# Substitutions in a nanobody designed against a Domibacillus DUF3942 protein

The target is a DUF3942 domain-containing protein from Domibacillus, possibly a single domain of it. The site spans a largely helical surface and an adjoining strand. All structures and binding effects below are a model's plausible estimates, not measurements.

Target sequence: MEEWKSLLVERVSNIITSKRTTNFEEAALLFEMRFNMLTTEIVEKDASVIKIDRYDGKGASFSILHYQLDLLKTDKAIEVRIGTESNLETIAEVRFENGFAVVEVNTVNKKHYLSEKSIDALFKKAFSVLTKE

Starting nanobody: QVQLVESGGGLVQPGGSLRLSCAASGIISRNYLMGWYRQAPGKQRELVARSNRHGITYYADSVKGRFTISRDNDKSTVYLQMNSLKPEDTAVYYCNIIEFSSPVFRGTQSWGQGTQVTVSS

In silico complex, binder last:
């Protein structure tokens, strides 16, 4: 039953994270913390390939080499955009619904709690081009 | 428990410079972010600059090129060098540290009491 306990911990933790995330700044911070965790070994090798930008409470950008994940605050949502500086595509939105931060992925019409797992999946989409041969 | 002590605020004329310091004690986590926020009267608190434990630094767009964050890792001290100050930079500046760990912890934030920066002729 270790696997069901691990799943329980994961699911409850996703709910907790989602419920604690109430605005753009808190969501952006969660993305930033995950980005720092995901890029630790890269930064130790060459910090110059990593870039983080913040735009006065309106946006954030997380880059590895020329590829990036951007957050853009709008009136109703936080758009998640991926690609390069000159060619960004919106792939998801973060919305605040019923006391929870949720991620809605544009192409599959699924909602997930905003969590470490859902954020890691978005970063994977953004940077998977770097892992392909 | 993390304690943060800010210093270096004051009154300065436009175009002037100030250097803020923030000393942190009691950091437990191996992963942390240290930085500066500011809050002007009637406005929300906003990020100014942040550094992670690996020395990656980033800035709000409004201060890029004018402000520089730096750290003394051995003392857990973070500095904010503020150059070419403008009246719009007038605010209370707060030191902030965020301790976090993977996979599911959102982090624990600690705040200083703030230091006033006033840019006025």
């Amino acid at each position: 039953m270790e696997e069901w306990k691990s799943l329980l911990v994961e699911r409850v933790s996703n709910i907790i994270t989602s419920k604690r995330t109430t605005n753009f700044e808190e969501a952006a911070l969660l993305f930033e913390m995950r980005f720092n965790m995901l890029t630790t070994e890269i930064v130790e090798k060459d910090a110059s390939v990593i870039k983080i930008d913040r735009y006065d409470g309106k946006g954030a950008s997380f880059s590895i080499l020329h590829y990036q994940l951007d957050l853009l605050k709008t009136d109703k949502a936080i758009e998640v955009r991926i690609g390069t500086e000159s060619n960004l595509e919106t792939i998801a939105e973060v919305r605040f619904e019923n006391g929870f931060a949720v991620v809605e992925v544009n192409t599959v019409n699924k909602k997930h709690y905003l969590s470490e797992k859902s954020i890691d999946a978005l970063f994977k989409k953004a940077f998977s081009v770097l892992t392909k041969e | 428990q993390v304690q943060l002590v800010e210093s270096g605020g004051g009154l300065v004329q436009p175009g002037g410079s100030l250097r803020l310091s923030c000393a942190a004690s009691g950091i437990i986590s191996r992963n942390y972010l240290m930085g500066w926020y500011r809050q002007a009267p009637g406005k929300q608190r906003e990020l100014v600059a942040r550094s992670n434990r690996h020395g990656i630094t980033y800035y709000a767009d409004s201060v890029k090129g004018r402000f520089t964050i730096s750290r003394d890792n051995d003392k857990s001290t973070v500095y904010l060098q503020m150059n070419s100050l403008k009246p719009e930079d007038t605010a209370v500046y707060y030191c902030n540290i965020i301790e976090f760990s993977s996979p599911v912890f959102r982090g624990t934030q600690s705040w200083g009491q703030g230091t006033q920066v006033t840019v006025s002729s």

Numbering is sequential along each chain rather than by an antibody scheme. Substitutions are always in the binder, and each candidate is built on and compared with the best design so far.

## 1. F100I and G107L

In CDR3, Phe100 rests against target Met33, Asn36 and Met37, while Gly107 has no stable partner. The pair is predicted to enhance affinity and is carried forward. The pose shifts: Ile100 keeps only Met33, and Leu107 meets target Glu26 and Leu29. Leucine's added nonpolar surface may outweigh the contacts given up.

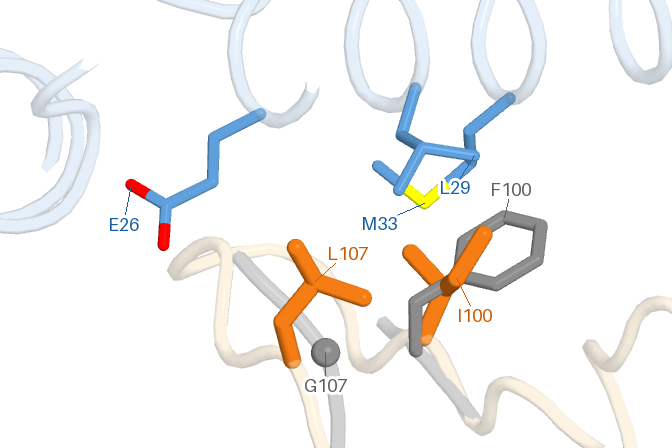
F100I and G107L near target Glu26, Leu29 and Met33, with the old binder laid onto the new pose (old side chains gray, new orange, target residues blue). Only one of the repeated predictions is pictured each time, with dashes for its possible hydrogen bonds; the text counts only contacts that most of the models share.

## 2. S101N and V104G

In CDR3, Ser101 grazes target Met33, and Val104 lies against target Ser13 and Ile16. The changes amount to a predicted loss for binding. Asn101 finds no lasting contact, and Gly104 makes a backbone hydrogen bond to target Thr17. Removing valine's packing and loosening the loop may both contribute.

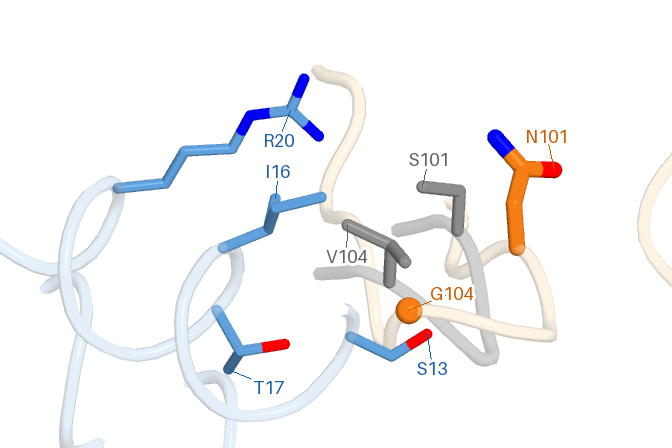
V104G and S101N near target Ser13, Ile16, Thr17 and Arg20.

## 3. Y58R and S102Y

CDR2 Tyr58 hydrogen-bonds to target Glu32 and lies against Ile52 and Arg54; CDR3 Ser102 hydrogen-bonds to target Glu116. The computed verdict is strongly detrimental. In a shifted pose, Arg58 bonds to the Arg54 backbone but brings two positive charges together, a plausible penalty. Tyr102 only brushes target Arg34 and Glu116.

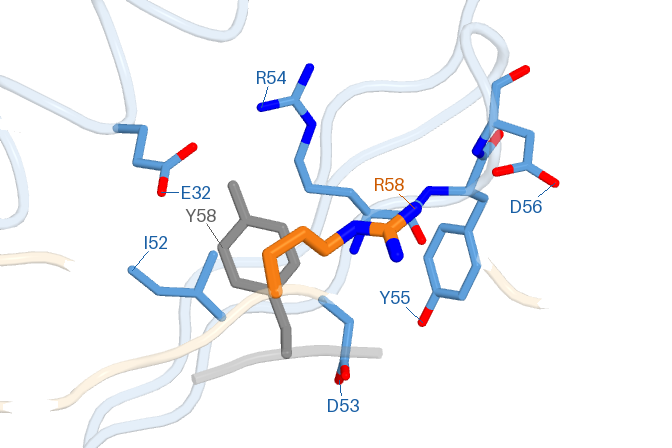
Y58R near target Glu32, Ile52 and Arg54.

## 4. H54N and V104D

CDR2 His54 hydrogen-bonds to target Thr40 and touches Val43, while Val104 contacts target Ser13 and Ile16. Predicted binding is stronger, and both substitutions are kept. Asn54 retains Val43, and Asp104 forms a salt bridge with target Arg20. That charge pairing may explain the gain, although neither change is tested alone.

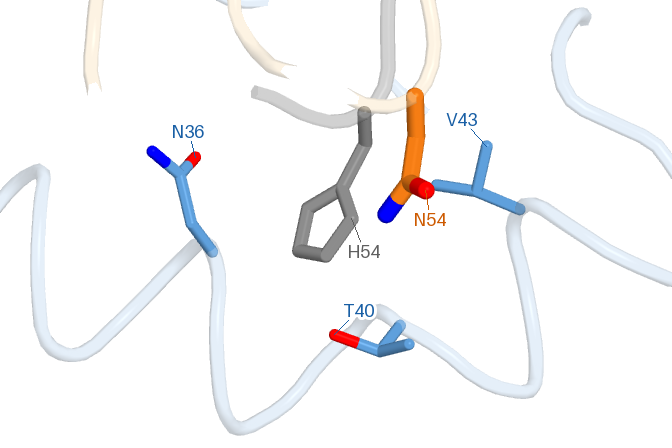
H54N near target Asn36, Thr40 and Val43.

## 5. N31D, Y58F and I100F

CDR1 Asn31 hydrogen-bonds to the backbone of target Met33 and touches Met37. Tyr58 bonds to target Glu32, and Ile100 contacts Met33. This candidate is expected to bind far more loosely. No reliable pose emerges, but Asp31 and Phe58 each lack a hydrogen-bond donor of the original, which may matter.

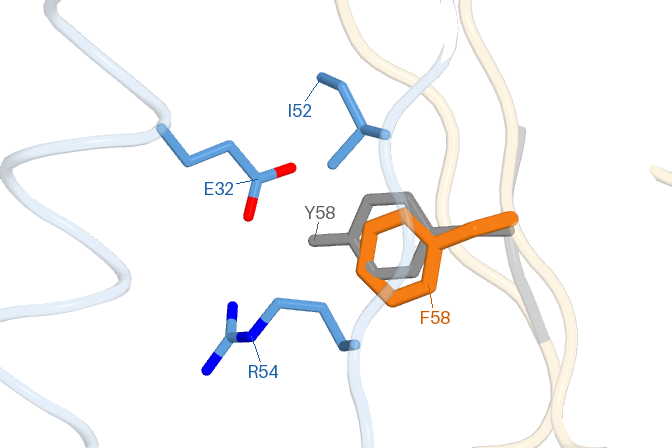
Y58F near target Glu32, Ile52 and Arg54.

## 6. Y32F and F105H

CDR1 Tyr32 skims target Met33, while CDR3 Phe105 nestles among target Thr17, Leu30, Arg34, Glu116 and Ile119. The pair is predicted to reduce affinity sharply. Phe32 remains peripheral, and His105 keeps only Glu116, now with a hydrogen bond. The vacated packing surface is a likely cost.

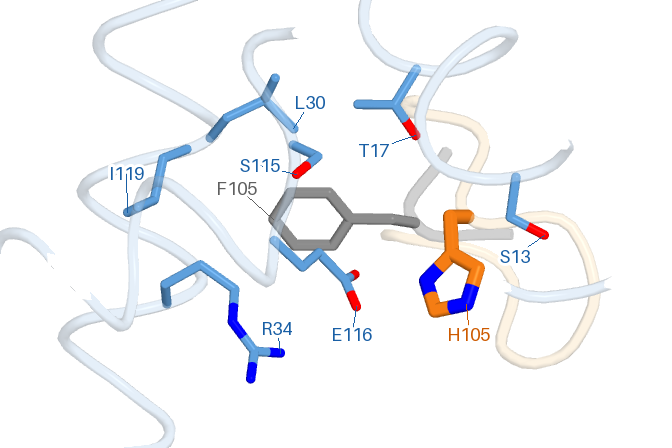
F105H near target Thr17, Leu30, Arg34, Glu116 and Ile119.

## 7. N52G and I56V

In CDR2, Asn52 hydrogen-bonds to target Asn36, and Ile56 sits against target Val43, Ile50 and Ile52. Together the changes are a large predicted loss. The model cannot place this binder with confidence; deleting an amide and shortening a hydrophobic side chain could each undermine the loop's hold.

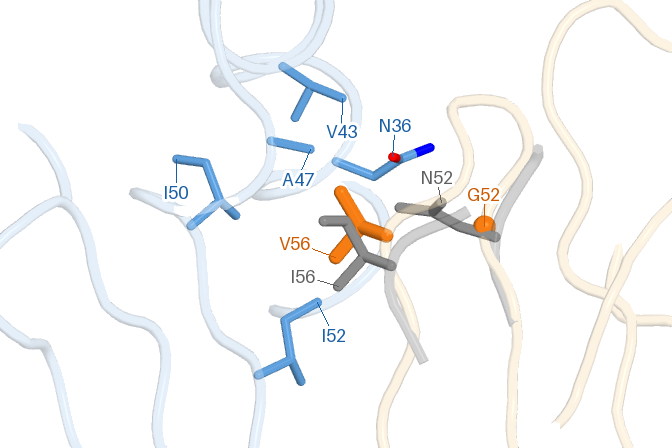
I56V and N52G near target Asn36, Val43, Ile50 and Ile52.

## 8. L33R, Y58I and R106K

CDR1 Leu33 touches target Glu32 and Met33, Tyr58 bonds to Glu32, and CDR3 Arg106 lies against the like-charged target Arg20. The modelled effect is severely detrimental, and the pose is uncertain. A bulky charge at 33 or the missing phenol at 58 could be responsible.

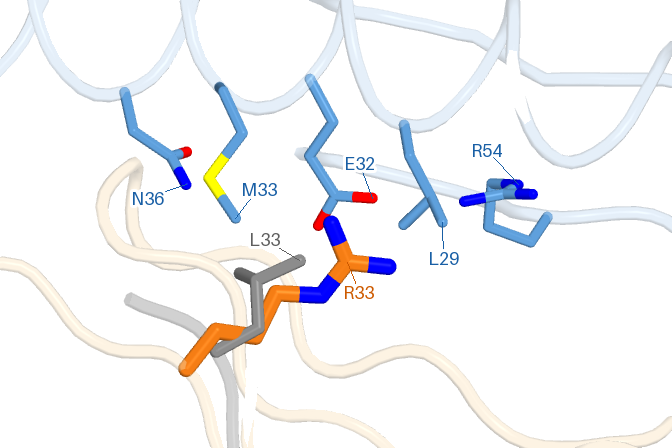
L33R near target Glu32, Met33 and Arg54, with the variant laid onto the earlier design's pose.

## 9. Y58P and I100V

Tyr58 spans target Glu32, Ile52 and Arg54, and Ile100 rests on target Met33. Predicted binding is much weaker, with no dependable pose. Proline removes the aromatic ring and hydroxyl and may distort the backbone, while valine offers Met33 less surface.

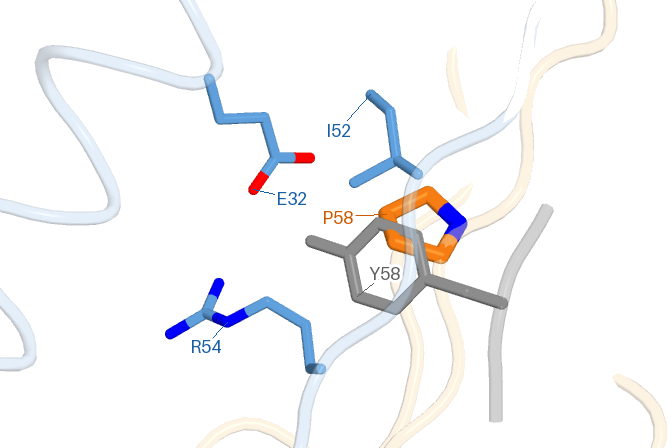
Y58P near target Glu32, Ile52 and Arg54.

## 10. L33I, T57E and F105W

Leu33 contacts target Glu32 and Met33, CDR2 Thr57 grazes target Ile52, and Phe105 fills the patch around target Leu30 and Arg34. The candidate is expected to bind far less tightly. Ile33 keeps its partners, Glu57 has none, and Trp105 touches only target Glu116, suggesting that the larger ring fits poorly. Binder Tyr58 also loses Glu32 and Ile52.

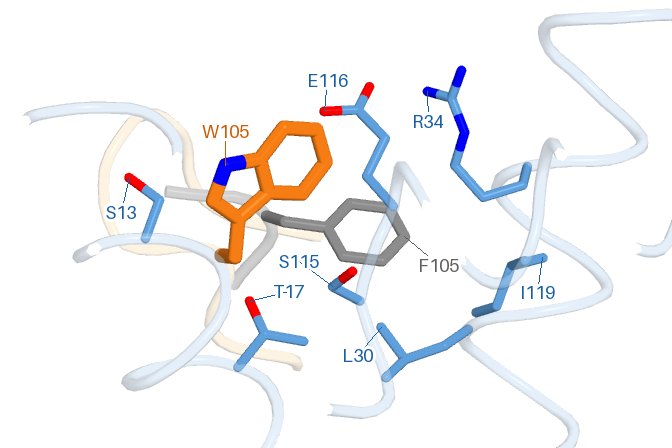
F105W near target Thr17, Leu30, Arg34 and Glu116.

## 11. L33P, R50H and I98G

Leu33 touches target Glu32 and Met33, CDR2 Arg50 forms salt bridges with target Glu25 and Glu32, and CDR3 Ile98 contacts target Leu29 and Met33. The set is predicted to reduce affinity greatly. No trustworthy pose results, plausibly because charge pairing and hydrophobic packing are stripped away together.

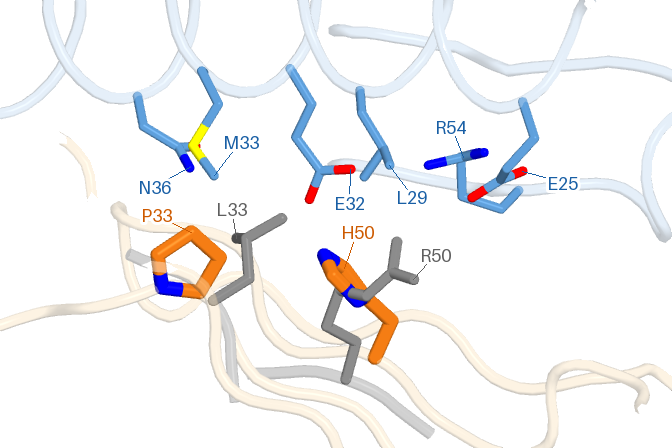
R50H and L33P near target Glu25, Glu32 and Met33, with the variant laid onto the earlier design's pose.

## 12. Y59F and R106E

CDR2 Tyr59 brushes target Arg54, and Arg106 lies against target Arg20. The result is a large predicted loss for binding. Phe59 stays marginal and Glu106 still touches Arg20, while binder Asn31 and Ile98 lose contacts around target Met33. The local contacts do not explain why removing a charge repulsion fares so poorly.

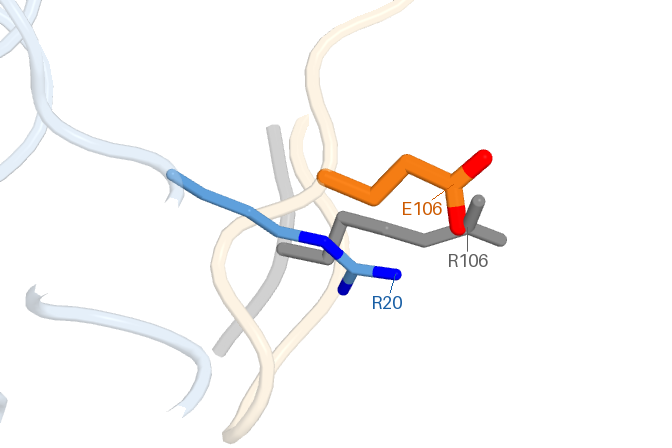
R106E beside target Arg20.

## 13. R53S, I100Y and F105S

CDR2 Arg53 has no persistent partner, Ile100 touches only target Met33, and Phe105 contacts target Thr17, Leu30, Arg34, Glu116 and Ile119. The computed verdict is beneficial, and all three are carried forward.

Ser53 stays clear of the target. Tyr100 lies against target Leu30, Met33, Arg34 and Met37 and hydrogen-bonds to Arg34 and Glu116, while Ser105 hydrogen-bonds to Thr17 and Glu116. The small serine may let tyrosine take over part of the surface Phe105 covered. Binder Asp104 trades its salt bridge with target Arg20 for a backbone hydrogen bond.

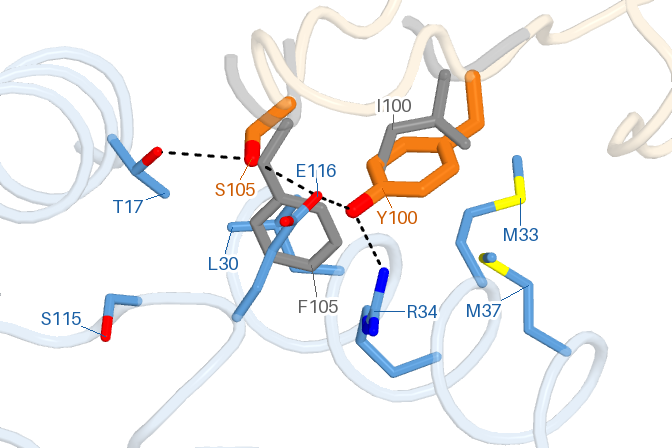
F105S and I100Y near target Thr17, Leu30, Met33, Arg34, Met37 and Glu116.

## 14. Y58F, Y100F and S105F

Tyr58 hydrogen-bonds to target Glu32, Tyr100 to target Arg34 and Glu116, and Ser105 to target Thr17 and Glu116. Predicted binding becomes much weaker. The three phenylalanines still touch the target, but all these bonds vanish, as does the salt bridge between binder Lys64 and target Asp53. The hydroxyls appear valuable, at least collectively.

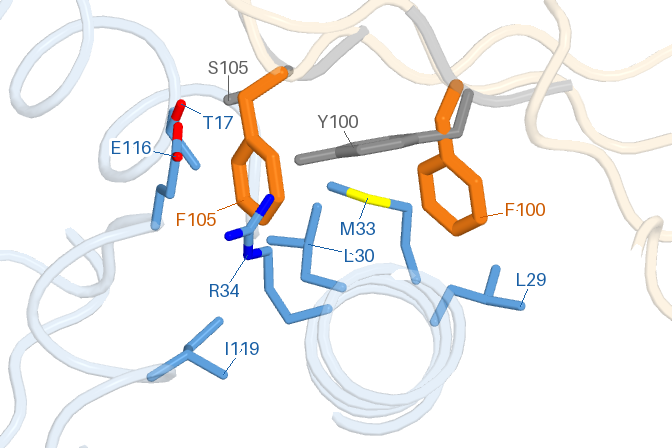
S105F and Y100F near target Thr17, Leu30, Met33, Arg34 and Glu116.

## 15. Y100K and R106E

Tyr100 reaches from target Met33 to Glu116, and Arg106 sits near target Arg20. This candidate is expected to bind far more loosely. Lys100 forms a salt bridge with Glu116 and Glu106 another with Arg20, but these apparently cannot replace tyrosine's broad packing and the lost bond from binder Ser105 to target Thr17.

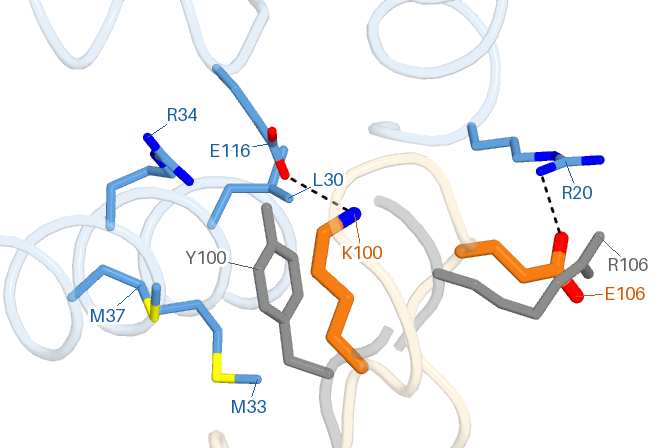
Y100K and R106E near target Arg20, Met33, Arg34 and Glu116.

## 16. I56L, P103V and R106T

Ile56 contacts target Val43, Ile50 and Ile52, CDR3 Pro103 has no regular partner, and Arg106 neighbours target Arg20. The set is predicted to reduce affinity. Leu56 loses Ile52, Val103 remains unengaged, and Thr106 grazes Arg20. Isoleucine's branching may suit this patch better, and proline may help shape CDR3.

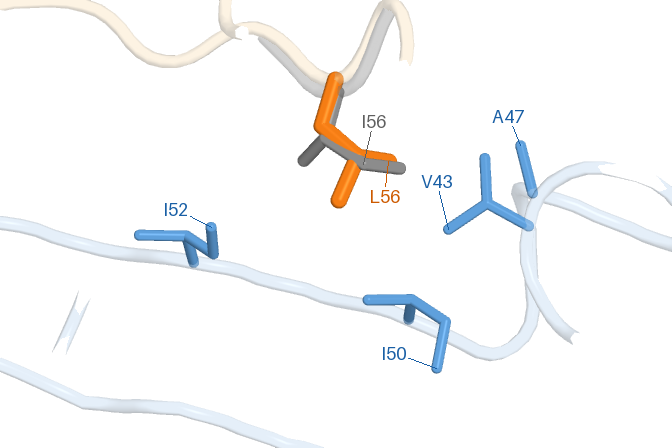
I56L near target Val43, Ile50 and Ile52.

## 17. Y100H and S105L

Tyr100 covers target Leu30, Met33, Arg34 and Met37 and shares target Glu116 with Ser105, which also bonds to Thr17. The changes are a predicted loss for binding. His100 retains only Met33 and Glu116, while Leu105 touches target Ser13 and bonds through its backbone to Arg20. Reduced ring coverage and the missing serine bonds probably both count.

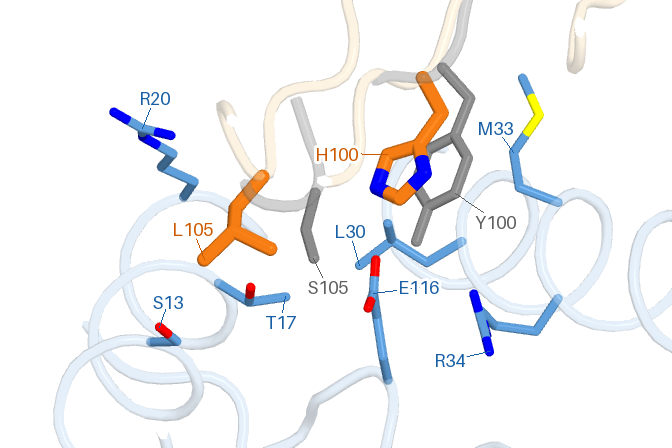
Y100H and S105L near target Ser13, Thr17, Arg20, Met33 and Glu116.

## The final design and what the target wants

Candidate 13 is the best overall, with a confidently modelled interface and much stronger predicted binding than the start. It carries R53S, H54N, I100Y, V104D, F105S and G107L.

Final nanobody: QVQLVESGGGLVQPGGSLRLSCAASGIISRNYLMGWYRQAPGKQRELVARSNSNGITYYADSVKGRFTISRDNDKSTVYLQMNSLKPEDTAVYYCNIIEYSSPDSRLTQSWGQGTQVTVSS

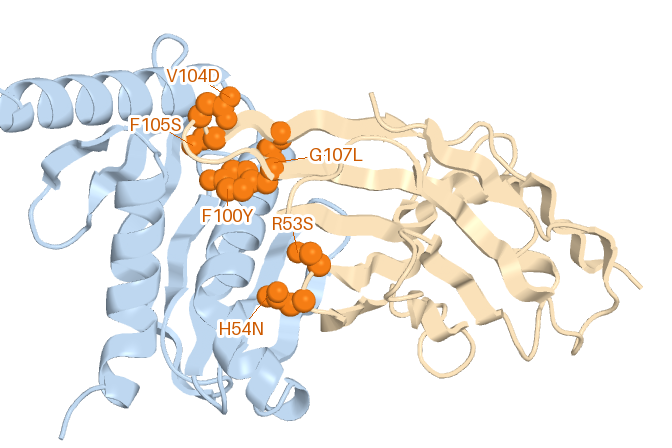
The final complex, with the target pale blue, the binder pale orange and side chains that differ from the start as orange spheres.

The predictions favor nonpolar cover for the target helix around Leu29, Leu30 and Met33, supplied by binder Leu33, Ile98 and Leu107. In CDR3, they favor tyrosine at 100, which both packs and hydrogen-bonds, paired with serine at 105 to engage target Thr17 and Glu116.

In CDR2, they favor keeping Tyr58 and the positive Arg50 against target Glu32, Asn52 and Asn54 beside target Asn36 and Thr40, and Ile56 on the patch formed by target Val43, Ile50 and Ile52. Framework Lys64 adds a salt bridge to target Asp53.

The predictions argue against replacing Tyr58, trading Tyr100 for a side chain that covers less, or assuming that a new salt bridge ensures improvement. Every candidate that replaces Arg106 also fares worse, despite that residue's proximity to target Arg20. Because substitutions always come in groups, these preferences at individual positions remain inferences.